# Fitting a minibinder to a DUF3168 domain-containing protein

The binder covers a face of β-strands and the neighbouring loops on its target, a DUF3168 domain-containing protein from Pseudomonadota. The strands mix hydrophobic and polar side chains, while the loops are rich in proline and acidic residues.

Target sequence: MRAGRKLRVMVIARIEAAVPALAGRVYDRPTEKAAAPYAALGPSDWRPDDAECIAGRVISLQIDVWEKTESKGALEDLTDDVAACLKGWADTDALTMHPIEIALVRVMDDPDPDWVHGVVQIEVEAEE

The starting design is an 88-residue minibinder that meets this surface with helices 2 and 3.

Starting sequence: SVFAELGGNFASPEELYDIFARLITEEFNRYKAGEVSREELVVFLREGRIYFWYYSELMKKKQGKPEEYERKFREMWELIREIYKAIR

Each round mutates the running best, initially the starting design, and mutations carry forward only if the variant ranks higher. All structures and binding effects here are computed predictions, not experimental measurements.

## Round 1

How would R81→W change the interaction with the target?

It is predicted to weaken it. R81, on binder helix 3, rests against target P111, and with tryptophan there the binder cannot be placed reliably. A flexible, positive side chain may suit this acidic loop better than a rigid ring. The starting design stays.

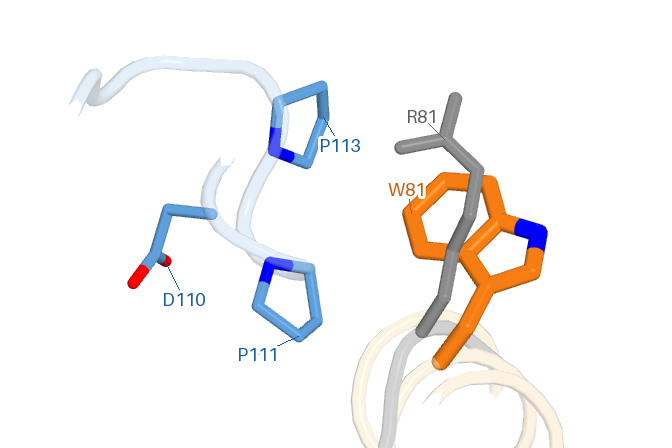
R81→W beside target D110, P111 and P113, with the old side chain gray, the new one orange and target residues blue. Here and below, any dashes link polar atoms that lie close in one sampled model; some don't hold up in repeat predictions, and the text doesn't count them.

## Round 2

Which is expected to bind more tightly, the R81→N variant or the running best?

The running best is, and it stays. The variant has no dependable modelled arrangement, so its contacts cannot be read. Asparagine is polar but short and neutral, and may lack the reach that lets arginine lie against target P111.

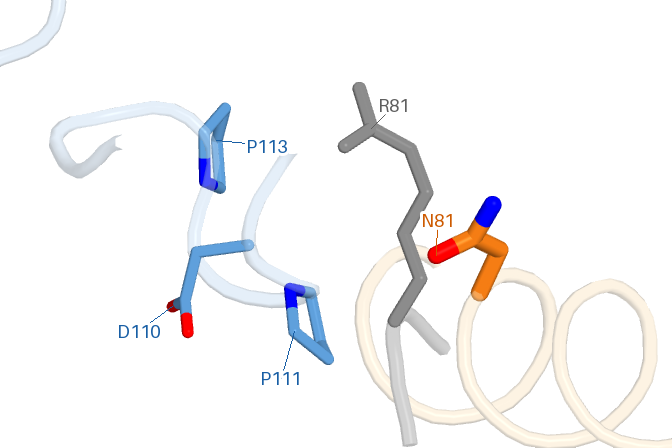
R81→N near target D110, P111 and P113.

## Round 3

Does the R46→N/R49→K variant retain, exceed or fall short of the running best's binding?

It retains it in the prediction. On binder helix 2, R46 hydrogen-bonds to target Y38 and the backbone of target T31, whereas N46 only grazes the loop around that threonine. Binder K49 preserves arginine's salt bridge to target D110 and its packing on target P111. The contacts do not explain why the lost hydrogen bonds cost so little. Neither mutation is kept.

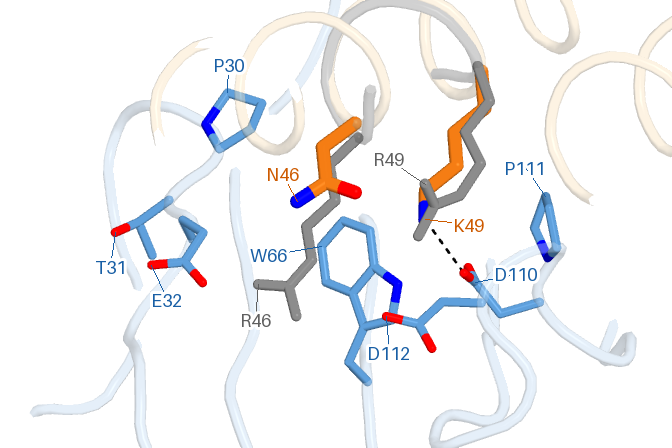
R46→N/R49→K among target P30, T31, E32, W66, D110, P111 and D112.

## Round 4

Does R81→D confer improved recognition of the target?

No, predicted recognition worsens, and no trustworthy bound structure emerges. Aspartate shortens the side chain that meets target P111 and may bring negative charge near target D110 and D112. Repulsion cannot be the whole story, since neutral tryptophan and asparagine also lose ground. The binder keeps R81.

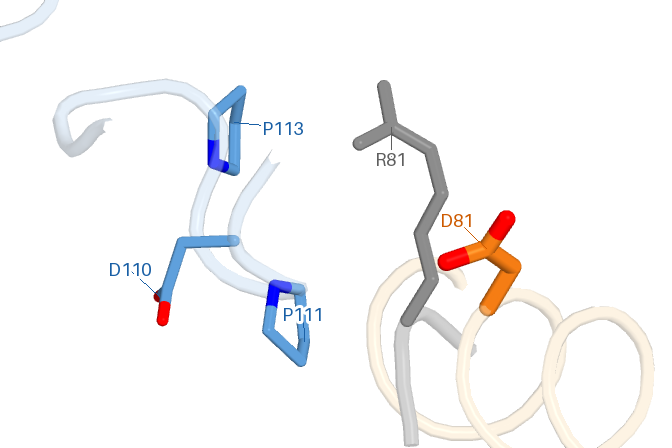
R81→D alongside target D110, P111 and P113.

## Round 5

Compared with the running best, does the Y54→I/Y84→I version have improved binding?

No, modelled binding declines sharply. Y54, on binder helix 2, lies against target P43 and hydrogen-bonds to target D45, while Y84, on helix 3, covers target P111 and D112. Isoleucine offers neither a flat ring nor a hydroxyl. The variant's placement is uncertain, and the loss cannot be assigned to either mutation alone. Both tyrosines stay.

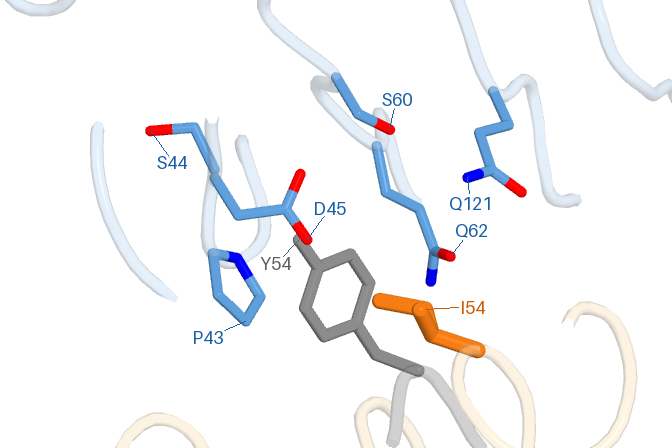
Y54→I with target P43, S44, D45, S60, Q62 and Q121.

## Round 6

Is Y54→N/W77→I a gain-of-affinity pair?

No, predicted affinity is about the same. Binder N54 still meets target P43 and hydrogen-bonds to target Q62 in place of D45. On helix 3, I77 keeps only the contact with target P111, losing tryptophan's hydrogen bond to the target D109 backbone. Binder R49 now bonds to that backbone and touches target H117, which may compensate. The pair is not carried forward.

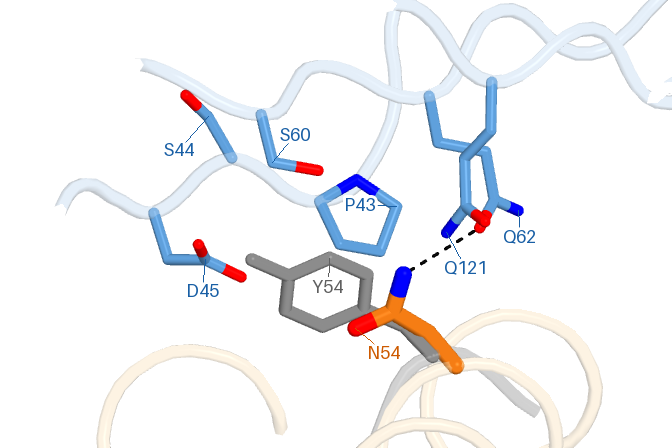
Y54→N facing target P43, S44, D45, S60, Q62 and Q121.

## Round 7

How would E39→R/R46→F change the interaction with the target?

It is expected to weaken it. On binder helix 2, E39 lies against target E32, and R46 makes hydrogen bonds to target T31 and Y38 that phenylalanine cannot. Round 3 loses those bonds without evident cost, so the bulky ring or the charge reversal is a likelier cause. With no reliable complex, this remains open. The running best is unchanged.

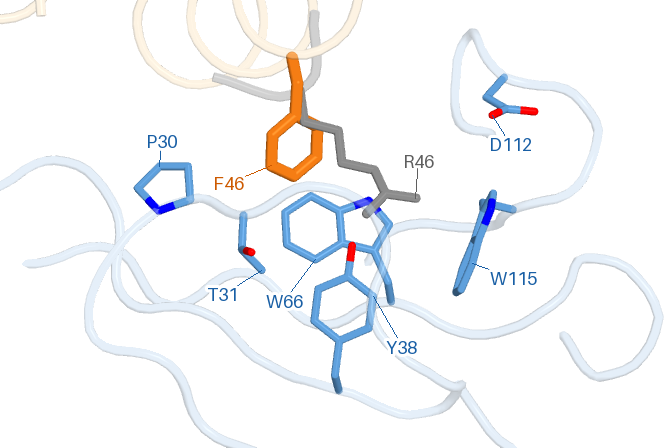
R46→F near target P30, T31, Y38, W66, D112 and W115.

## Round 8

Between the W53→I/E57→D variant and the running best, which binds more tightly?

The variant does in the prediction, and it becomes the running best. On binder helix 2, W53 spreads over target Q62, L104, M108 and V119, while I53 touches only the hydrophobic M108 and V119. Where binder E57 scarcely reaches target R106, D57 forms a salt bridge with it, hydrogen-bonds to target Q121 and rests on target L104.

The backbone of binder I50 also gains a hydrogen bond to target Q62, although binder E70 loses its bridge to target R106. Smaller side chains may let the helix settle closer to the strands, but neither mutation is tested alone.

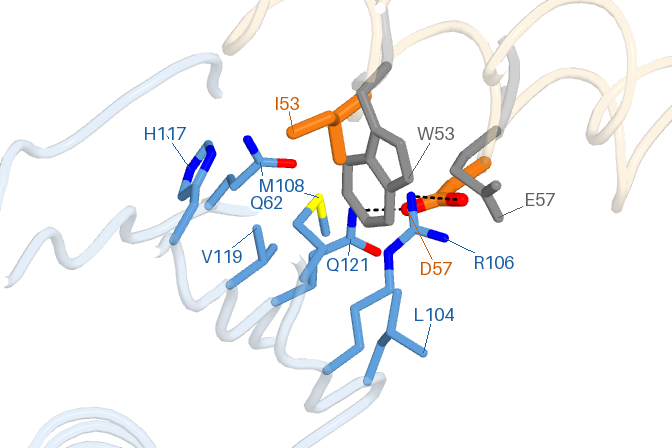
W53→I/E57→D over target Q62, L104, R106, M108, H117, V119 and Q121.

## Round 9

Does the I50→H variant match, exceed or fall short of the running best?

Its computed binding falls far short. I50, on binder helix 2, sits among target P30, P43, D64 and W66. Histidine adds a hydrogen bond to target D64 and contact with target G42 but leaves target W66, and binder R49 stops packing against target D110. The rigid ring may fit this spot poorly despite the new bond. The mutation is dropped.

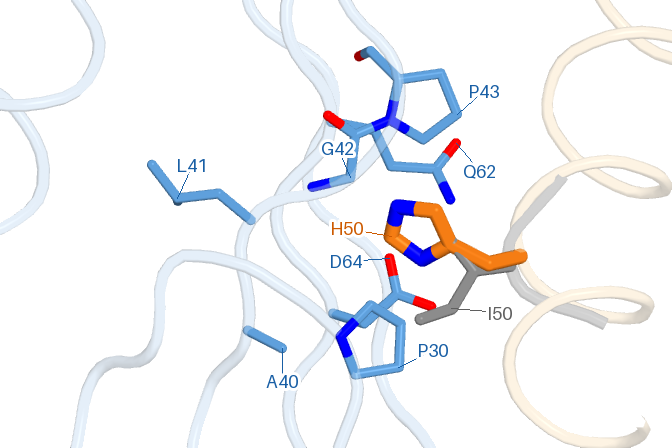
I50→H amid target P30, G42, P43, Q62 and D64.

## Round 10

Does L16→M improve recognition of the target?

No, predicted recognition is essentially unaffected. This position lies on binder helix 1, where neither side chain keeps contact with the target. Salt bridges appear elsewhere, from binder K61 to target E123 and from binder E70 to target R106, without lifting the ranking. The binder keeps L16.

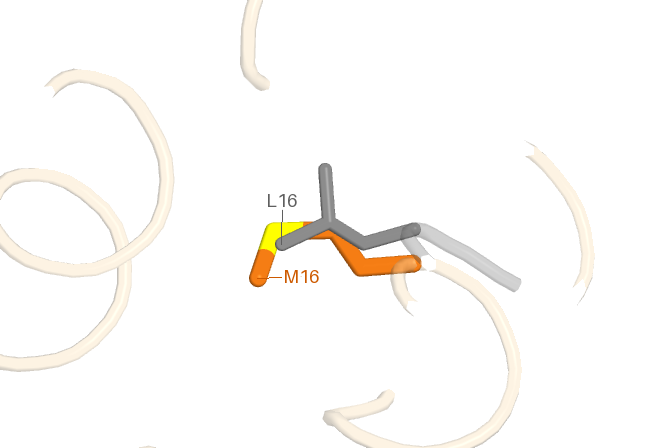
L16→M, with no target residue close enough to draw.

## Round 11

Set against the running best, does the I50→S version bind better?

Yes, modelled binding improves, making this the running best. Serine gives up isoleucine's packing, keeps the backbone hydrogen bond to target Q62, and adds side-chain hydrogen bonds to target Q62 and D64. Binder R49 also gains a bond to the target D109 backbone. Since histidine bonds to the same aspartate yet fares much worse, the advantage probably lies in satisfying these polar groups with little bulk.

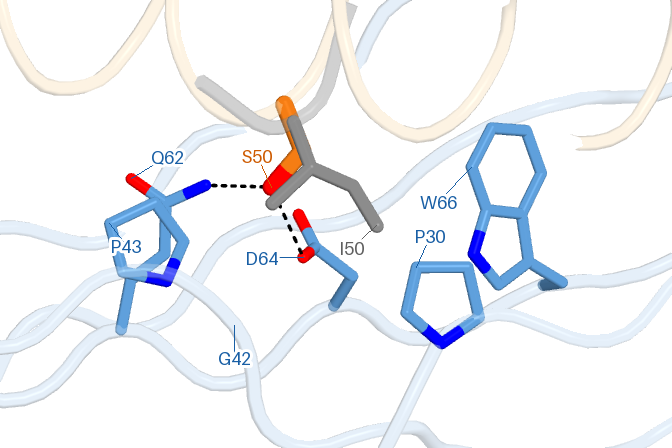
I50→S amid target P30, G42, P43, Q62, D64 and W66.

## Round 12

Does D57→E/L58→M bring a gain of affinity?

Yes, predicted affinity improves, and both helix 2 mutations carry forward. The restored binder E57 keeps the salt bridge to target R106, loses the hydrogen bond to target Q121 and lies against target L104. Binder M58, like leucine, only brushes target D45. Binder E70 regains its bridge to target R106, and binder R49 settles against target M108 and D110. Glutamate's extra length may help the acids share the target arginine, though the two mutations' effects cannot be separated.

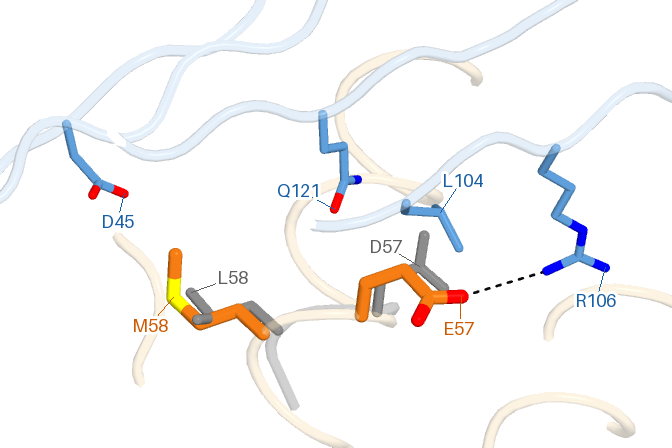
D57→E/L58→M beside target D45, L104, R106 and Q121.

## Round 13

What would V43→A/Y54→L do to the interaction?

It is predicted to weaken it greatly. On binder helix 2, alanine loses valine's contact with target P30 and E32. Binder Y54 by now spans target P43, S44, D45, S60 and Q62, hydrogen-bonding to the aspartate's side chain and backbone. Leucine reaches only target P43 and S44.

Together with rounds 5 and 6, this suggests that binder position 54 needs a hydrogen-bonding side chain, although each of those variants carries a second mutation. The running best stands.

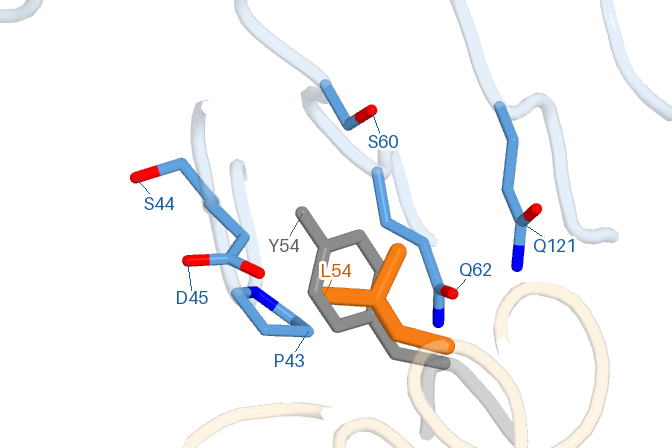
Y54→L against target P43, S44, D45, S60, Q62 and Q121.

## Round 14

Which holds the target more tightly, the K60→R/W77→F variant or the running best?

Neither, as their predicted binding looks equivalent. K60, on binder helix 2, sits near the like charge of target R106, whereas R60 makes no lasting contact. Binder F77 lies along target D109, D110 and P111 but lacks tryptophan's hydrogen bond, and binder R49 loses its salt bridge to target D110. Reduced repulsion may offset these losses. Neither mutation is kept.

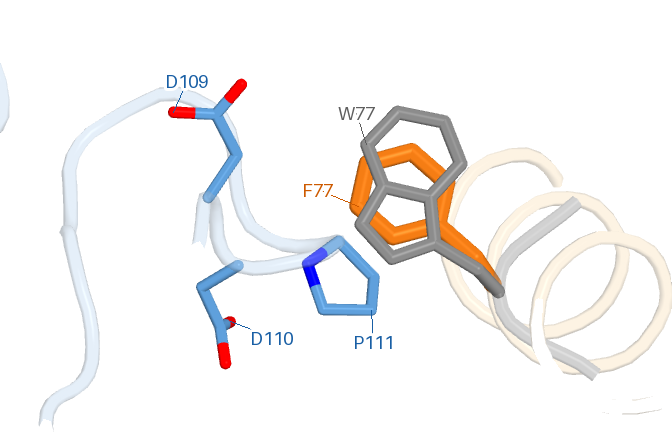
W77→F next to target D109, D110 and P111.

## Round 15

Does the M58→E variant retain, surpass or trail the running best's binding?

It is predicted to retain it. Binder M58 only skims target D45, and glutamate makes no persistent contact, so this position seems to contribute little directly. The running best keeps methionine.

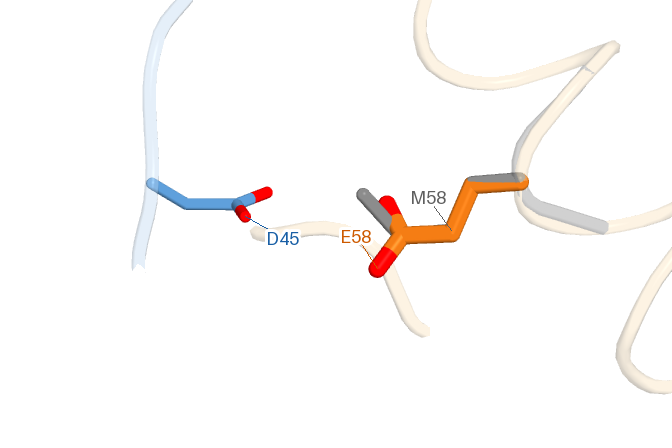
M58→E near target D45.

## Round 16

Does F73→I confer better recognition of the target?

No, computed recognition is about the same. F73, on binder helix 3, leans on target M108, while isoleucine just grazes target R106. A new salt bridge from binder R46 to target D112 may make up for the lost packing. The mutation is not adopted.

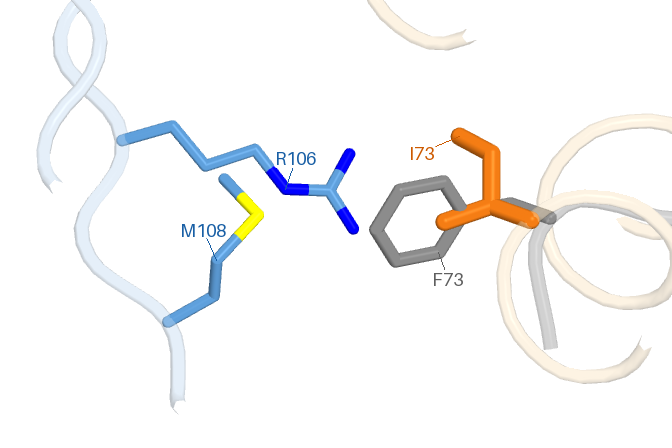
F73→I beside target R106 and M108.

## What this target wants from a binder

The overall best is the round 12 design, which differs from the start by I50→S/W53→I/L58→M. It ranks far above the start, and its interface is predicted with confidence.

Final sequence: SVFAELGGNFASPEELYDIFARLITEEFNRYKAGEVSREELVVFLREGRSYFIYYSEMMKKKQGKPEEYERKFREMWELIREIYKAIR

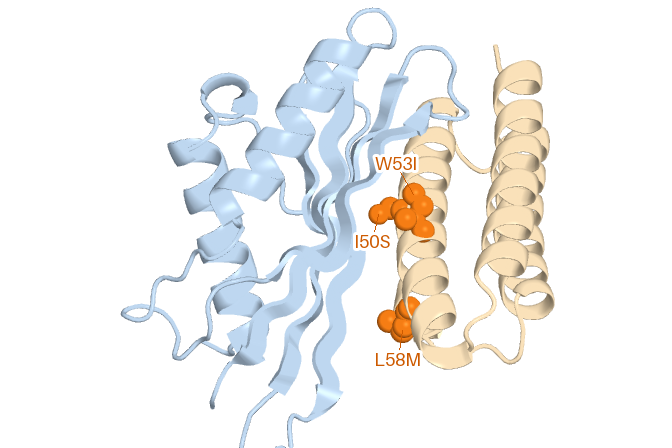
The final complex, with the target pale blue, the binder pale orange and side chains that differ from the start as orange spheres.

Along binder helix 2, the predictions favor a small hydrogen-bonding residue at position 50, facing target Q62 and D64. This is the only improvement isolated by a single mutation. Paired mutations support a compact hydrophobic residue at 53 against target M108 and V119, a hydrogen-bonding residue such as tyrosine at 54 beside target P43 and D45, and an acid at 57 for target R106.

At the target's loop around P111, the predictions favor arginine at binder position 81, accompanied in the best design by binder R49, W77, I80 and Y84. Binder positions 16, 49, 58, 60, 73 and 77 tolerate the replacements tried, some only tested in pairs.

The predictions argue against histidine at binder position 50 and tryptophan, asparagine or aspartate at 81. They also disfavor E39→R/R46→F, and strongly disfavor both pairs that put a purely aliphatic side chain at 54.